# Nanobody variants against an abortive phage infection protein

The target was an abortive phage infection protein, with the sequence: MDEQQATKILDQLRDGEVEEIHIKKDDFLLFRPFLVTRPDFKRFRGIAQRGGDVVYHYLDVARS

The starting nanobody, numbered sequentially along its chain, was: EVQLVESGGGVVQPGGSLRLSCAASGFTFSNYRMYWYRQAAGIERELIARIYSEGDIYYVDSVKGRFTISRDNSENTMYLQMNSLRAEDTGLYYCASRPKFRQGPKDGGKYWGQGTLVTVSS

Computed backbone of the complex, before any changes:
Amino acid sequence: MDEQQATKILDQLRDGEVEEIHIKKDDFLLFRPFLVTRPDFKRFRGIAQRGGDVVYHYLDVARS
Amino acid sequence: EVQLVESGGGVVQPGGSLRLSCAASGFTFSNYRMYWYRQAAGIERELIARIYSEGDIYYVDSVKGRFTISRDNSENTMYLQMNSLRAEDTGLYYCASRPKFRQGPKDGGKYWGQGTLVTVSS
């Protein structure tokens, strides 16, 4: 996973083109820097899955 | 019991304007995400704009600057102002909604209206 791939899927989730994104365990370390540096980082909610994968949703109200 | 009813579609010439409305009932409107989709003949339904419960807005590039989405929570109504219409805007326009909070894995779908037809004649 590279920056262009991560930015695209995060933008799609923000924009409502998809309702969730699934980040495989093996991609997480490559993905995380692109998520946490976003201005809207606190609008993303990650839900840990069994096996270390994470599913993200976009929130209407930012996390505090 | 959730109902979404679109209105305002019609036939216009290129460069013309239309205002679509989506009247909603059967849910607490201010807690719902609202979407406009369109479907041209032979193409899958595509998202064109959405407005979330706190008022933040997204448009696809093809309509940005020409279309304006808005919502009036006191009237339980969402609007789409369409300006500078083009032939490629022709299609069936659907209102869609879902709760801002996920209710569970089975709640992945949206509620849909029946659609209102927009025809832009060249």

All structures and outcomes described here were computed, and none was checked by experiment.

## 1. Y58W

The first variant carried Y58W, and its predicted affinity for the target was about the same as that of the starting design. In the binder's CDR2, Y58 had rested against target D15 and formed a hydrogen bond with target E17. Tryptophan lay against both residues and directed its hydrogen bond to D15 instead. One aromatic arrangement apparently served about as well as the other, and the starting design remained the incumbent, the best design so far and the basis for the next variant.

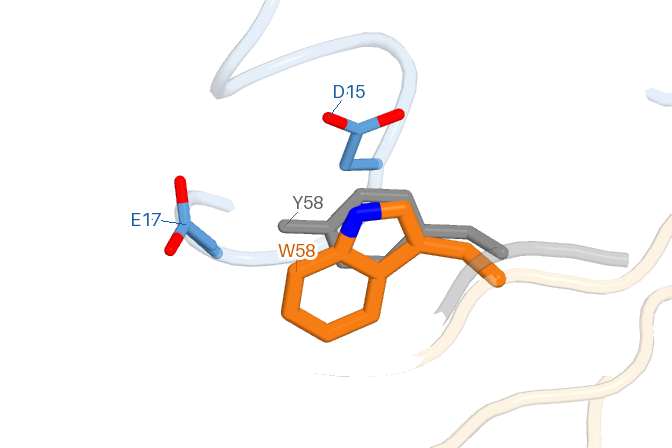
Y58W beside target D15 and E17, with the old side chain in gray, the new one in orange and target residues in blue. These views use one predicted model apiece and draw its polar contacts as dashes; the text goes by what most predictions agree on, which may be fewer bonds.

## 2. S53M

The predicted affinity conferred by S53M trailed that of the incumbent by a wide margin. Binder S53, in CDR2, had formed hydrogen bonds to target D60 through both its backbone and its side chain. The variant could not be placed reliably on the target, so its contacts were unknown. Methionine has no hydroxyl to offer a carboxylate, and its length may have obstructed the close approach to D60.

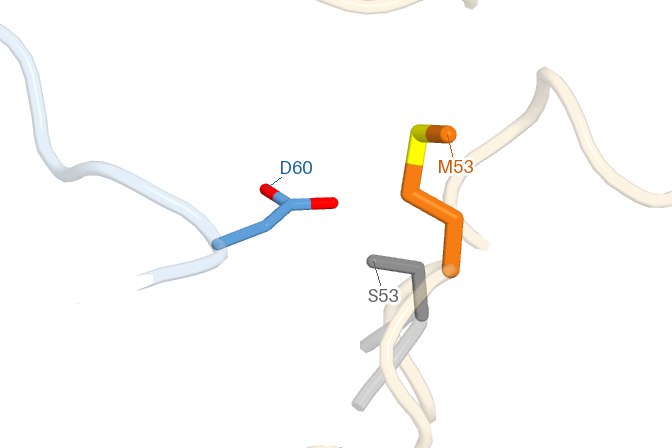
S53M shown with target D60.

## 3. D56Y

When the binder carried D56Y, its computed affinity fell sharply. D56 of CDR2 had formed a salt bridge with target R43, a basic residue in a largely acidic site. No dependable binding geometry emerged for the variant. A bulky, neutral tyrosine could not preserve the charge pairing, which plausibly accounted for the loss.

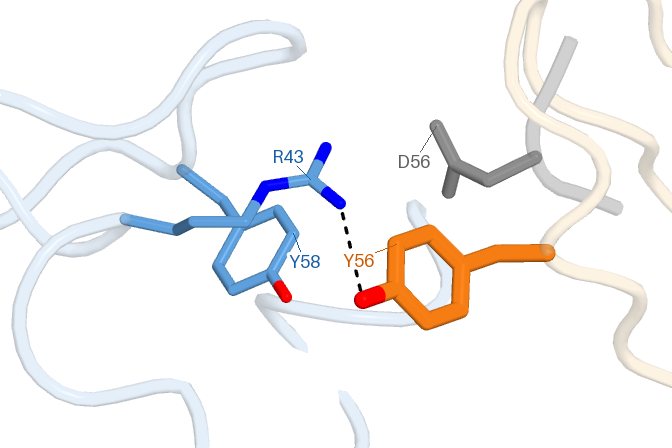
D56Y shown with target R43 and Y58.

## 4. Y52R

Applied to the incumbent, Y52R was predicted to disfavor binding strongly. The ring of binder Y52, in CDR2, had lain against target Y58 and D60, whereas the arginine variant had no well-defined position on the target. Although a positive charge might seem suited to D60, the result suggested that the shape and packing surface of the ring mattered more here.

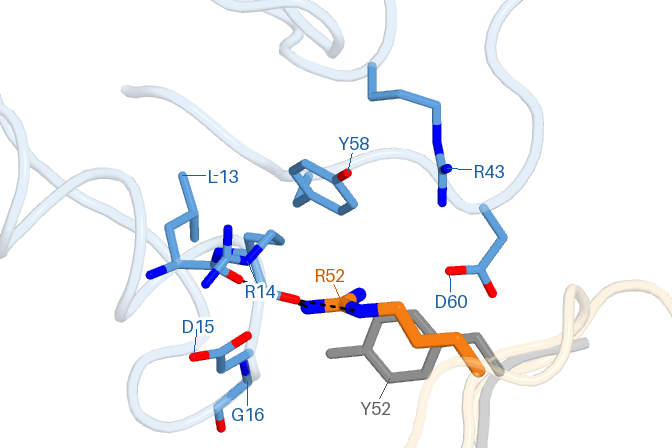
Y52R among target residues including R14, D15, R43, Y58 and D60.

## 5. Y35R

With Y35R, predicted affinity for the target worsened greatly. Binder Y35, in CDR1, had donated a hydrogen bond to target E19. Arginine could in principle pair with that glutamate, but the modelled complex was too uncertain to show any such interaction. Its broad guanidinium group may have fitted poorly in the available space despite the complementary charge.

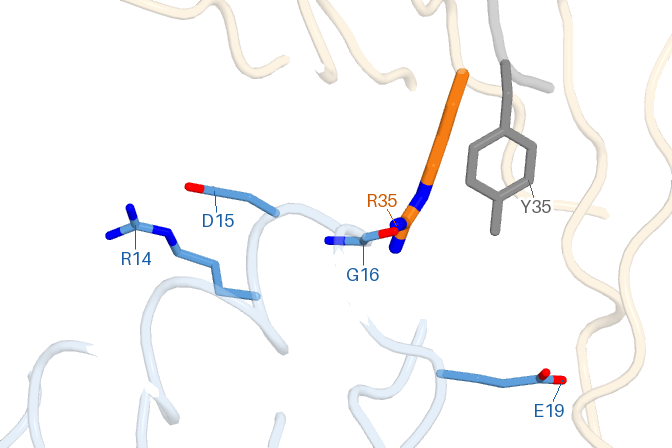
Y35R shown with target R14, D15, G16 and E19.

## 6. R50K

The affinity computed for R50K fell far short of the incumbent's. R50 of CDR2 had formed hydrogen bonds to the backbone of target R14 and D15 while also resting against D15. The lysine variant kept the charge but yielded no trustworthy complex. This implied a need for the reach and flat array of hydrogen bond donors that arginine presents to backbone carbonyls.

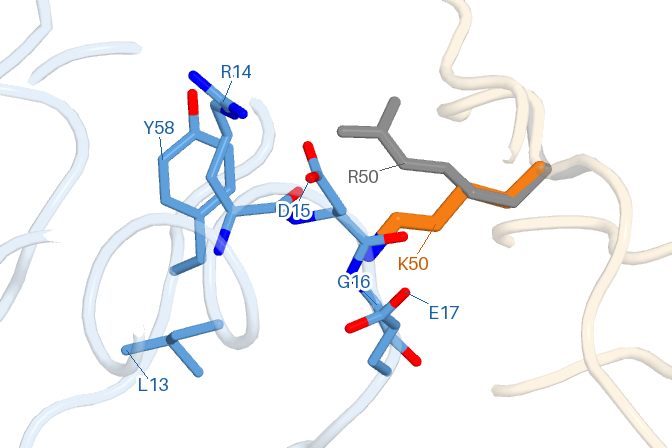
R50K overlaid on the incumbent's pose, with target residues including R14, D15, G16 and Y58.

## 7. Y58N

Once the binder carried Y58N, its expected affinity dropped steeply. The binder's tyrosine had packed against target D15 and reached target E17 with a hydrogen bond, and no contacts could be assigned with confidence after its replacement. Asparagine can also form hydrogen bonds, but it is much shorter. Given that tryptophan had been tolerated, the position seemed to need a side chain large enough to lie across D15.

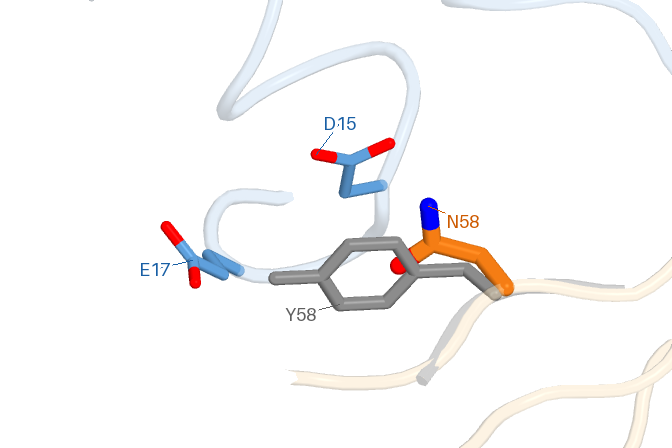
Y58N overlaid on the incumbent's pose, beside target D15 and E17.

## 8. Y58R

Introduced into the incumbent, Y58R favored predicted binding. Arginine gave up the tyrosine's hydrogen bond to target E17, but kept the packing against target D15 and added a salt bridge to it. It also lay against target R14, which brought like charges close together, and elsewhere binder Y52 lost its contact with target Y58. The pairing of a long, basic side chain with D15 appeared to outweigh these costs. Y58R was carried forward.

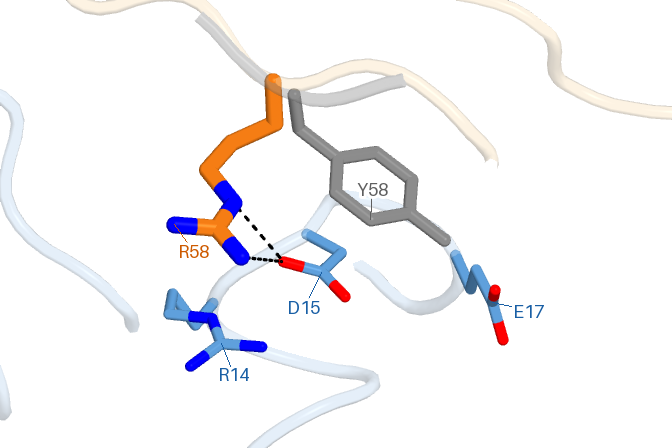
Y58R shown with target R14, D15 and E17.

## 9. K110Y

The next variant added K110Y, and modelled affinity worsened substantially. K110 of CDR3 had formed a salt bridge with target E19. Tyrosine still reached that residue, packing against it and donating a hydrogen bond. Contact was therefore preserved while the charge pairing was lost, which suggested that, in this incumbent, a neutral donor was a poor substitute for a cation near E19.

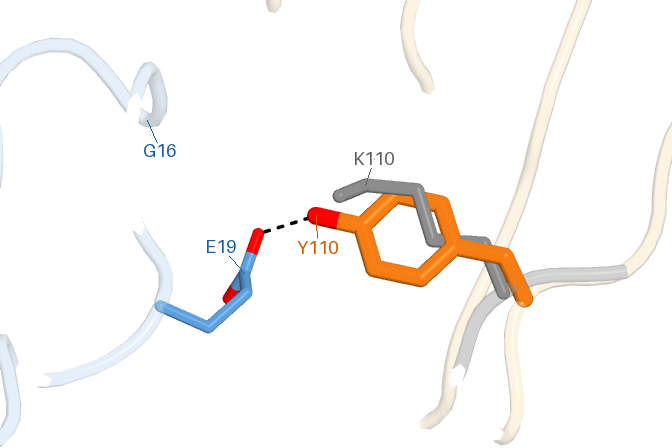
K110Y shown with target G16 and E19.

## 10. Y35K

The predicted affinity conferred by Y35K exceeded that of the incumbent. Lysine replaced the tyrosine's hydrogen bond to target E19 with a salt bridge and also bonded to the backbone of target G16. Its slender chain and compact charged tip probably fitted where arginine had not.

The interface also shifted elsewhere. Binder F101 gained packing against target H57 and L59 and a hydrogen bond between its own backbone and that of target D60. Meanwhile, binder R33 lost its salt bridge to E19, and target D60 lost its packing with binder Y52 and its bond to the backbone of binder S53. The benefit may thus have reflected this rearrangement as well as the lysine's own contacts. The new incumbent carried Y35K+Y58R.

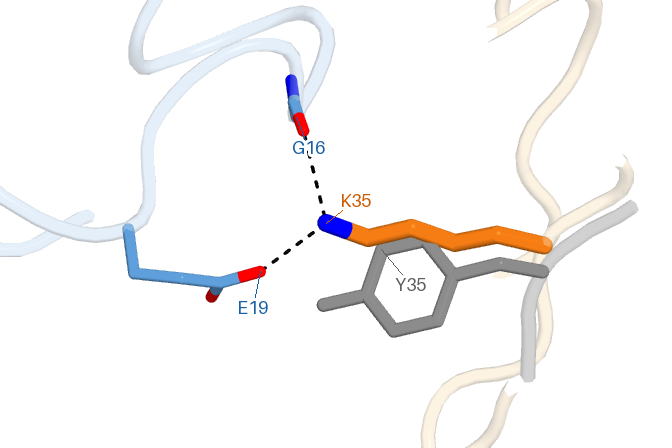
Y35K shown with target G16 and E19.

## 11. K100R

When the binder carried K100R, its predicted affinity fell markedly. K100 of CDR3 had leaned against target D60 without forming a salt bridge, and the variant could not be positioned with any certainty. The earlier contact did little to explain so large an effect from a mutation that conserved charge, although the wider end of arginine may have crowded the loop.

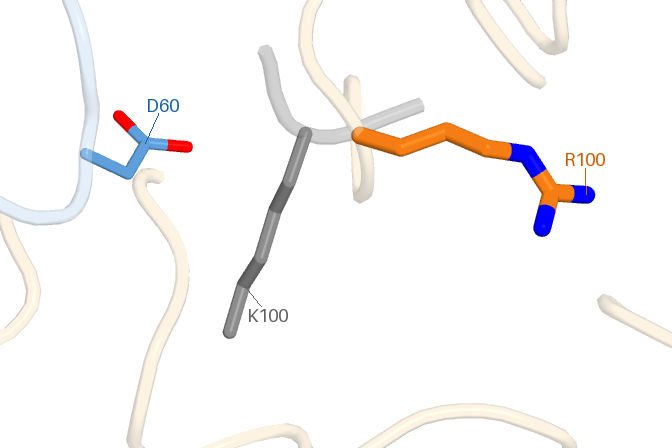
K100R shown with target D60.

## 12. R33L

Applied to the incumbent, R33L heavily disfavored modelled binding. In CDR1, R33 had formed a hydrogen bond to the backbone of target Y58 and engaged target D60 through both packing and a salt bridge. No reliable complex was obtained with leucine. A shorter, purely hydrocarbon side chain could supply neither polar interaction, which was the likely cause.

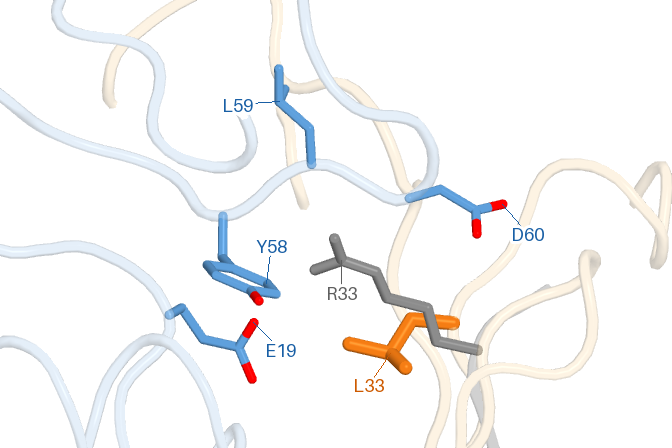
R33L shown with target E19, Y58, L59 and D60.

## 13. R50H

With R50H, computed affinity for the target worsened severely. In this incumbent, binder R50 was hydrogen bonded to the backbone of target R14, whereas the placement of the histidine variant remained unresolved. Histidine can donate a hydrogen bond, but it is shorter and mostly neutral, and it presumably could not reach the same carbonyl.

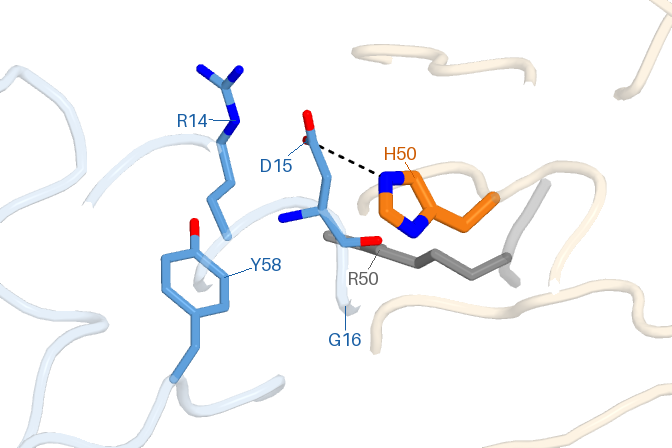
R50H shown with target R14, D15, G16 and Y58.

## 14. F101L

The affinity predicted for F101L lagged far behind the incumbent's. F101 of CDR3 had packed against target H57 and L59 while its backbone formed hydrogen bonds with target D60. Leucine retained hydrophobic character and the same backbone groups, yet gave no convincing binding mode. The broad aromatic face may have been needed to seat this part of the loop.

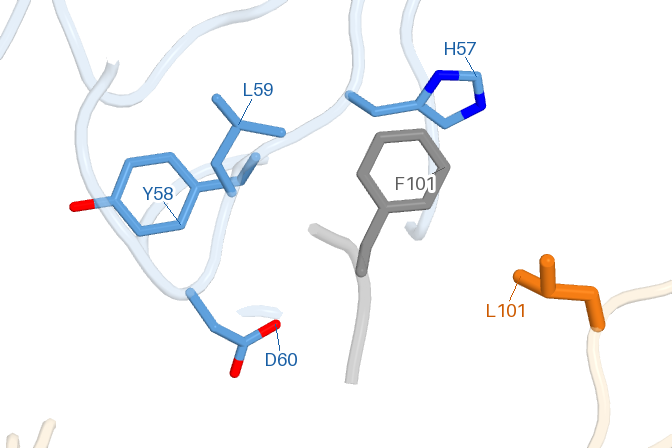
F101L overlaid on the incumbent's pose, with target H57, Y58, L59 and D60.

## 15. R50S

Once the binder carried R50S, its expected affinity declined sharply. The arginine had reached the backbone of target R14, and the serine variant was modelled too uncertainly for any replacement contact to be identified. A hydroxyl can bond to a carbonyl, but serine holds it close to the binder's own main chain, probably too far from the target.

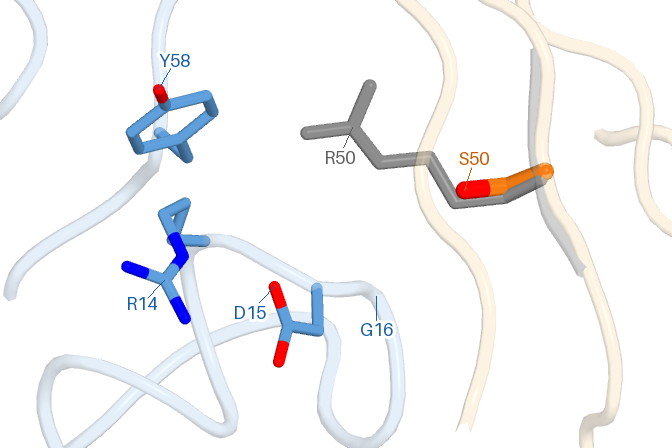
R50S overlaid on the incumbent's pose, with target R14, D15, G16 and Y58.

## 16. R50G

Introduced into the incumbent, R50G was computed to disfavor binding greatly. Glycine removed the side chain that had bonded to the backbone of target R14 and may also have loosened the start of CDR2. No credible complex resulted. Together with the lysine, histidine and serine variants, this pointed to a specific requirement for the length and donor geometry of arginine.

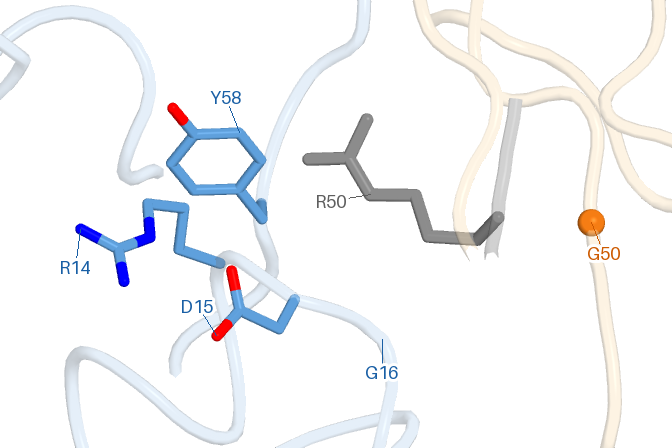
R50G shown with target R14, D15, G16 and Y58.

## 17. R33Y

Another variant carried R33Y, and its predicted affinity was much worse than the incumbent's. Binder R33 had linked the backbone of target Y58 to the carboxylate of target D60, and with tyrosine the binder's orientation became uncertain. A phenolic hydroxyl might have replaced the hydrogen bond, but could not provide the charge that D60 appeared to need.

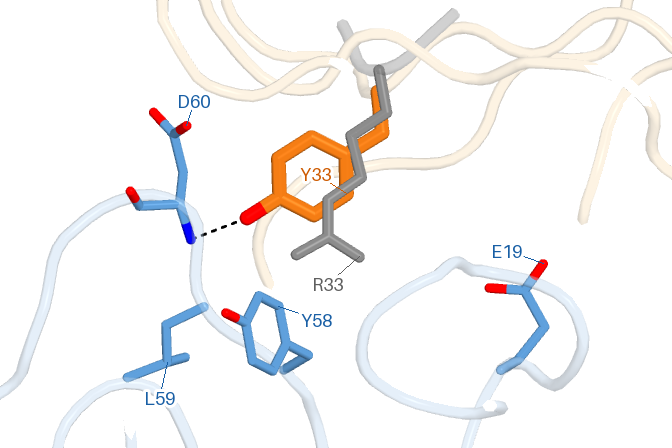
R33Y shown with target E19, Y58, L59 and D60.

## 18. R33W

The modelled affinity conferred by R33W lay far below that of the incumbent. The mutation removed the arginine that engaged target D60 and the backbone of target Y58, and the new contacts could not be established. Tryptophan offers a donor and ample packing surface, but is rigid and uncharged. As with leucine and tyrosine, hydrophobic bulk seemed unable to replace a flexible cation.

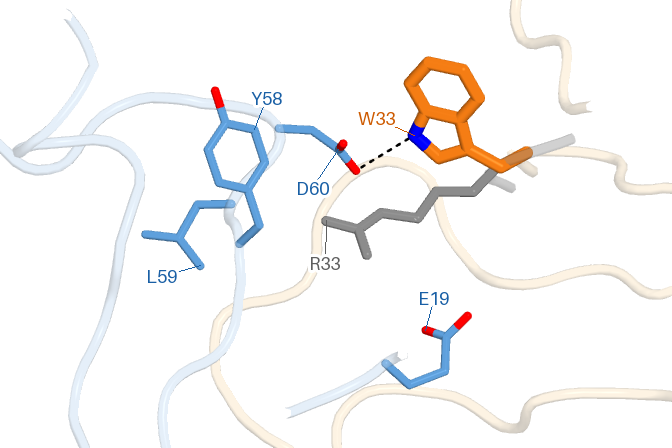
R33W shown with target E19, Y58, L59 and D60.

## 19. S53T

When the binder carried S53T, its predicted affinity rose. In the incumbent, binder S53 no longer made any consistent contact with the target. Threonine restored the backbone and side-chain hydrogen bonds to target D60 and also packed against it. Its branched side chain may have held the hydroxyl in place while adding far less length than methionine.

Elsewhere, binder Y52, E54 and F101 gained packing against target D60, V61 and R45, respectively. The backbone of F101 lost its hydrogen bonds to D60, and binder K110 lost its salt bridge to target E19. S53T was retained.

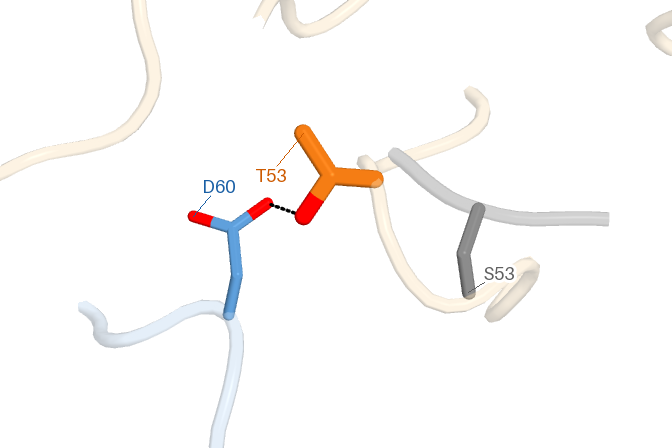
S53T shown with target D60.

## The resulting design and the target's preferences

The best design overall carried Y35K+S53T+Y58R. Its predicted binding was far better than that of the starting nanobody, and its interface was modelled with confidence.

Its sequence was: EVQLVESGGGVVQPGGSLRLSCAASGFTFSNYRMKWYRQAAGIERELIARIYTEGDIRYVDSVKGRFTISRDNSENTMYLQMNSLRAEDTGLYYCASRPKFRQGPKDGGKYWGQGTLVTVSS

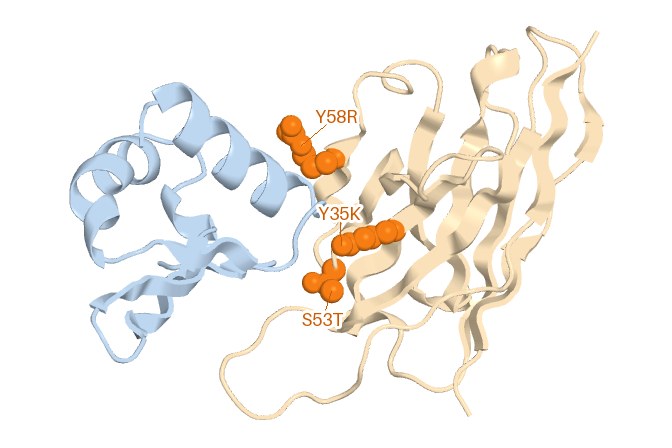
The whole final complex, with the target in pale blue, the binder in pale orange and the side chains changed by Y35K+S53T+Y58R as orange spheres.

The predictions favored a binder that met the target's acidic residues with basic side chains of particular shapes. Binder R33 paired with target D60, binder K35 and R98 with target E19, and binder R58 with target D15. Binder R33, K35 and R50 also bonded to the target's backbone, while the acidic binder residue D56 complemented target R43. Lysine was preferred to tyrosine at binder position 110, although its salt bridge was absent from the final complex.

Around these charges, the predictions favored a small hydroxyl-bearing residue at binder position 53, with threonine ahead of serine, and aromatic rings at positions 52 and 101. Binder Y52 lay against target Y58 and D60, and binder F101 covered target R45, I47, H57 and L59. Binder L47, E54 and Q103 also touched the target but, like R98, were never varied, so their importance remained untested.

The predictions argued against neutral replacements at binder positions 33 and 56, a short side chain at 58, a long hydrophobic one at 53, and every replacement tried for R50. Adding positive charge was not sufficient, as Y35R and Y52R showed, and even the conservative R50K, K100R and F101L were predicted to be very costly. Lysine and arginine were therefore not interchangeable against this target, and the favored binder had lysine at 35 and 100 and arginine at 33, 50 and 58.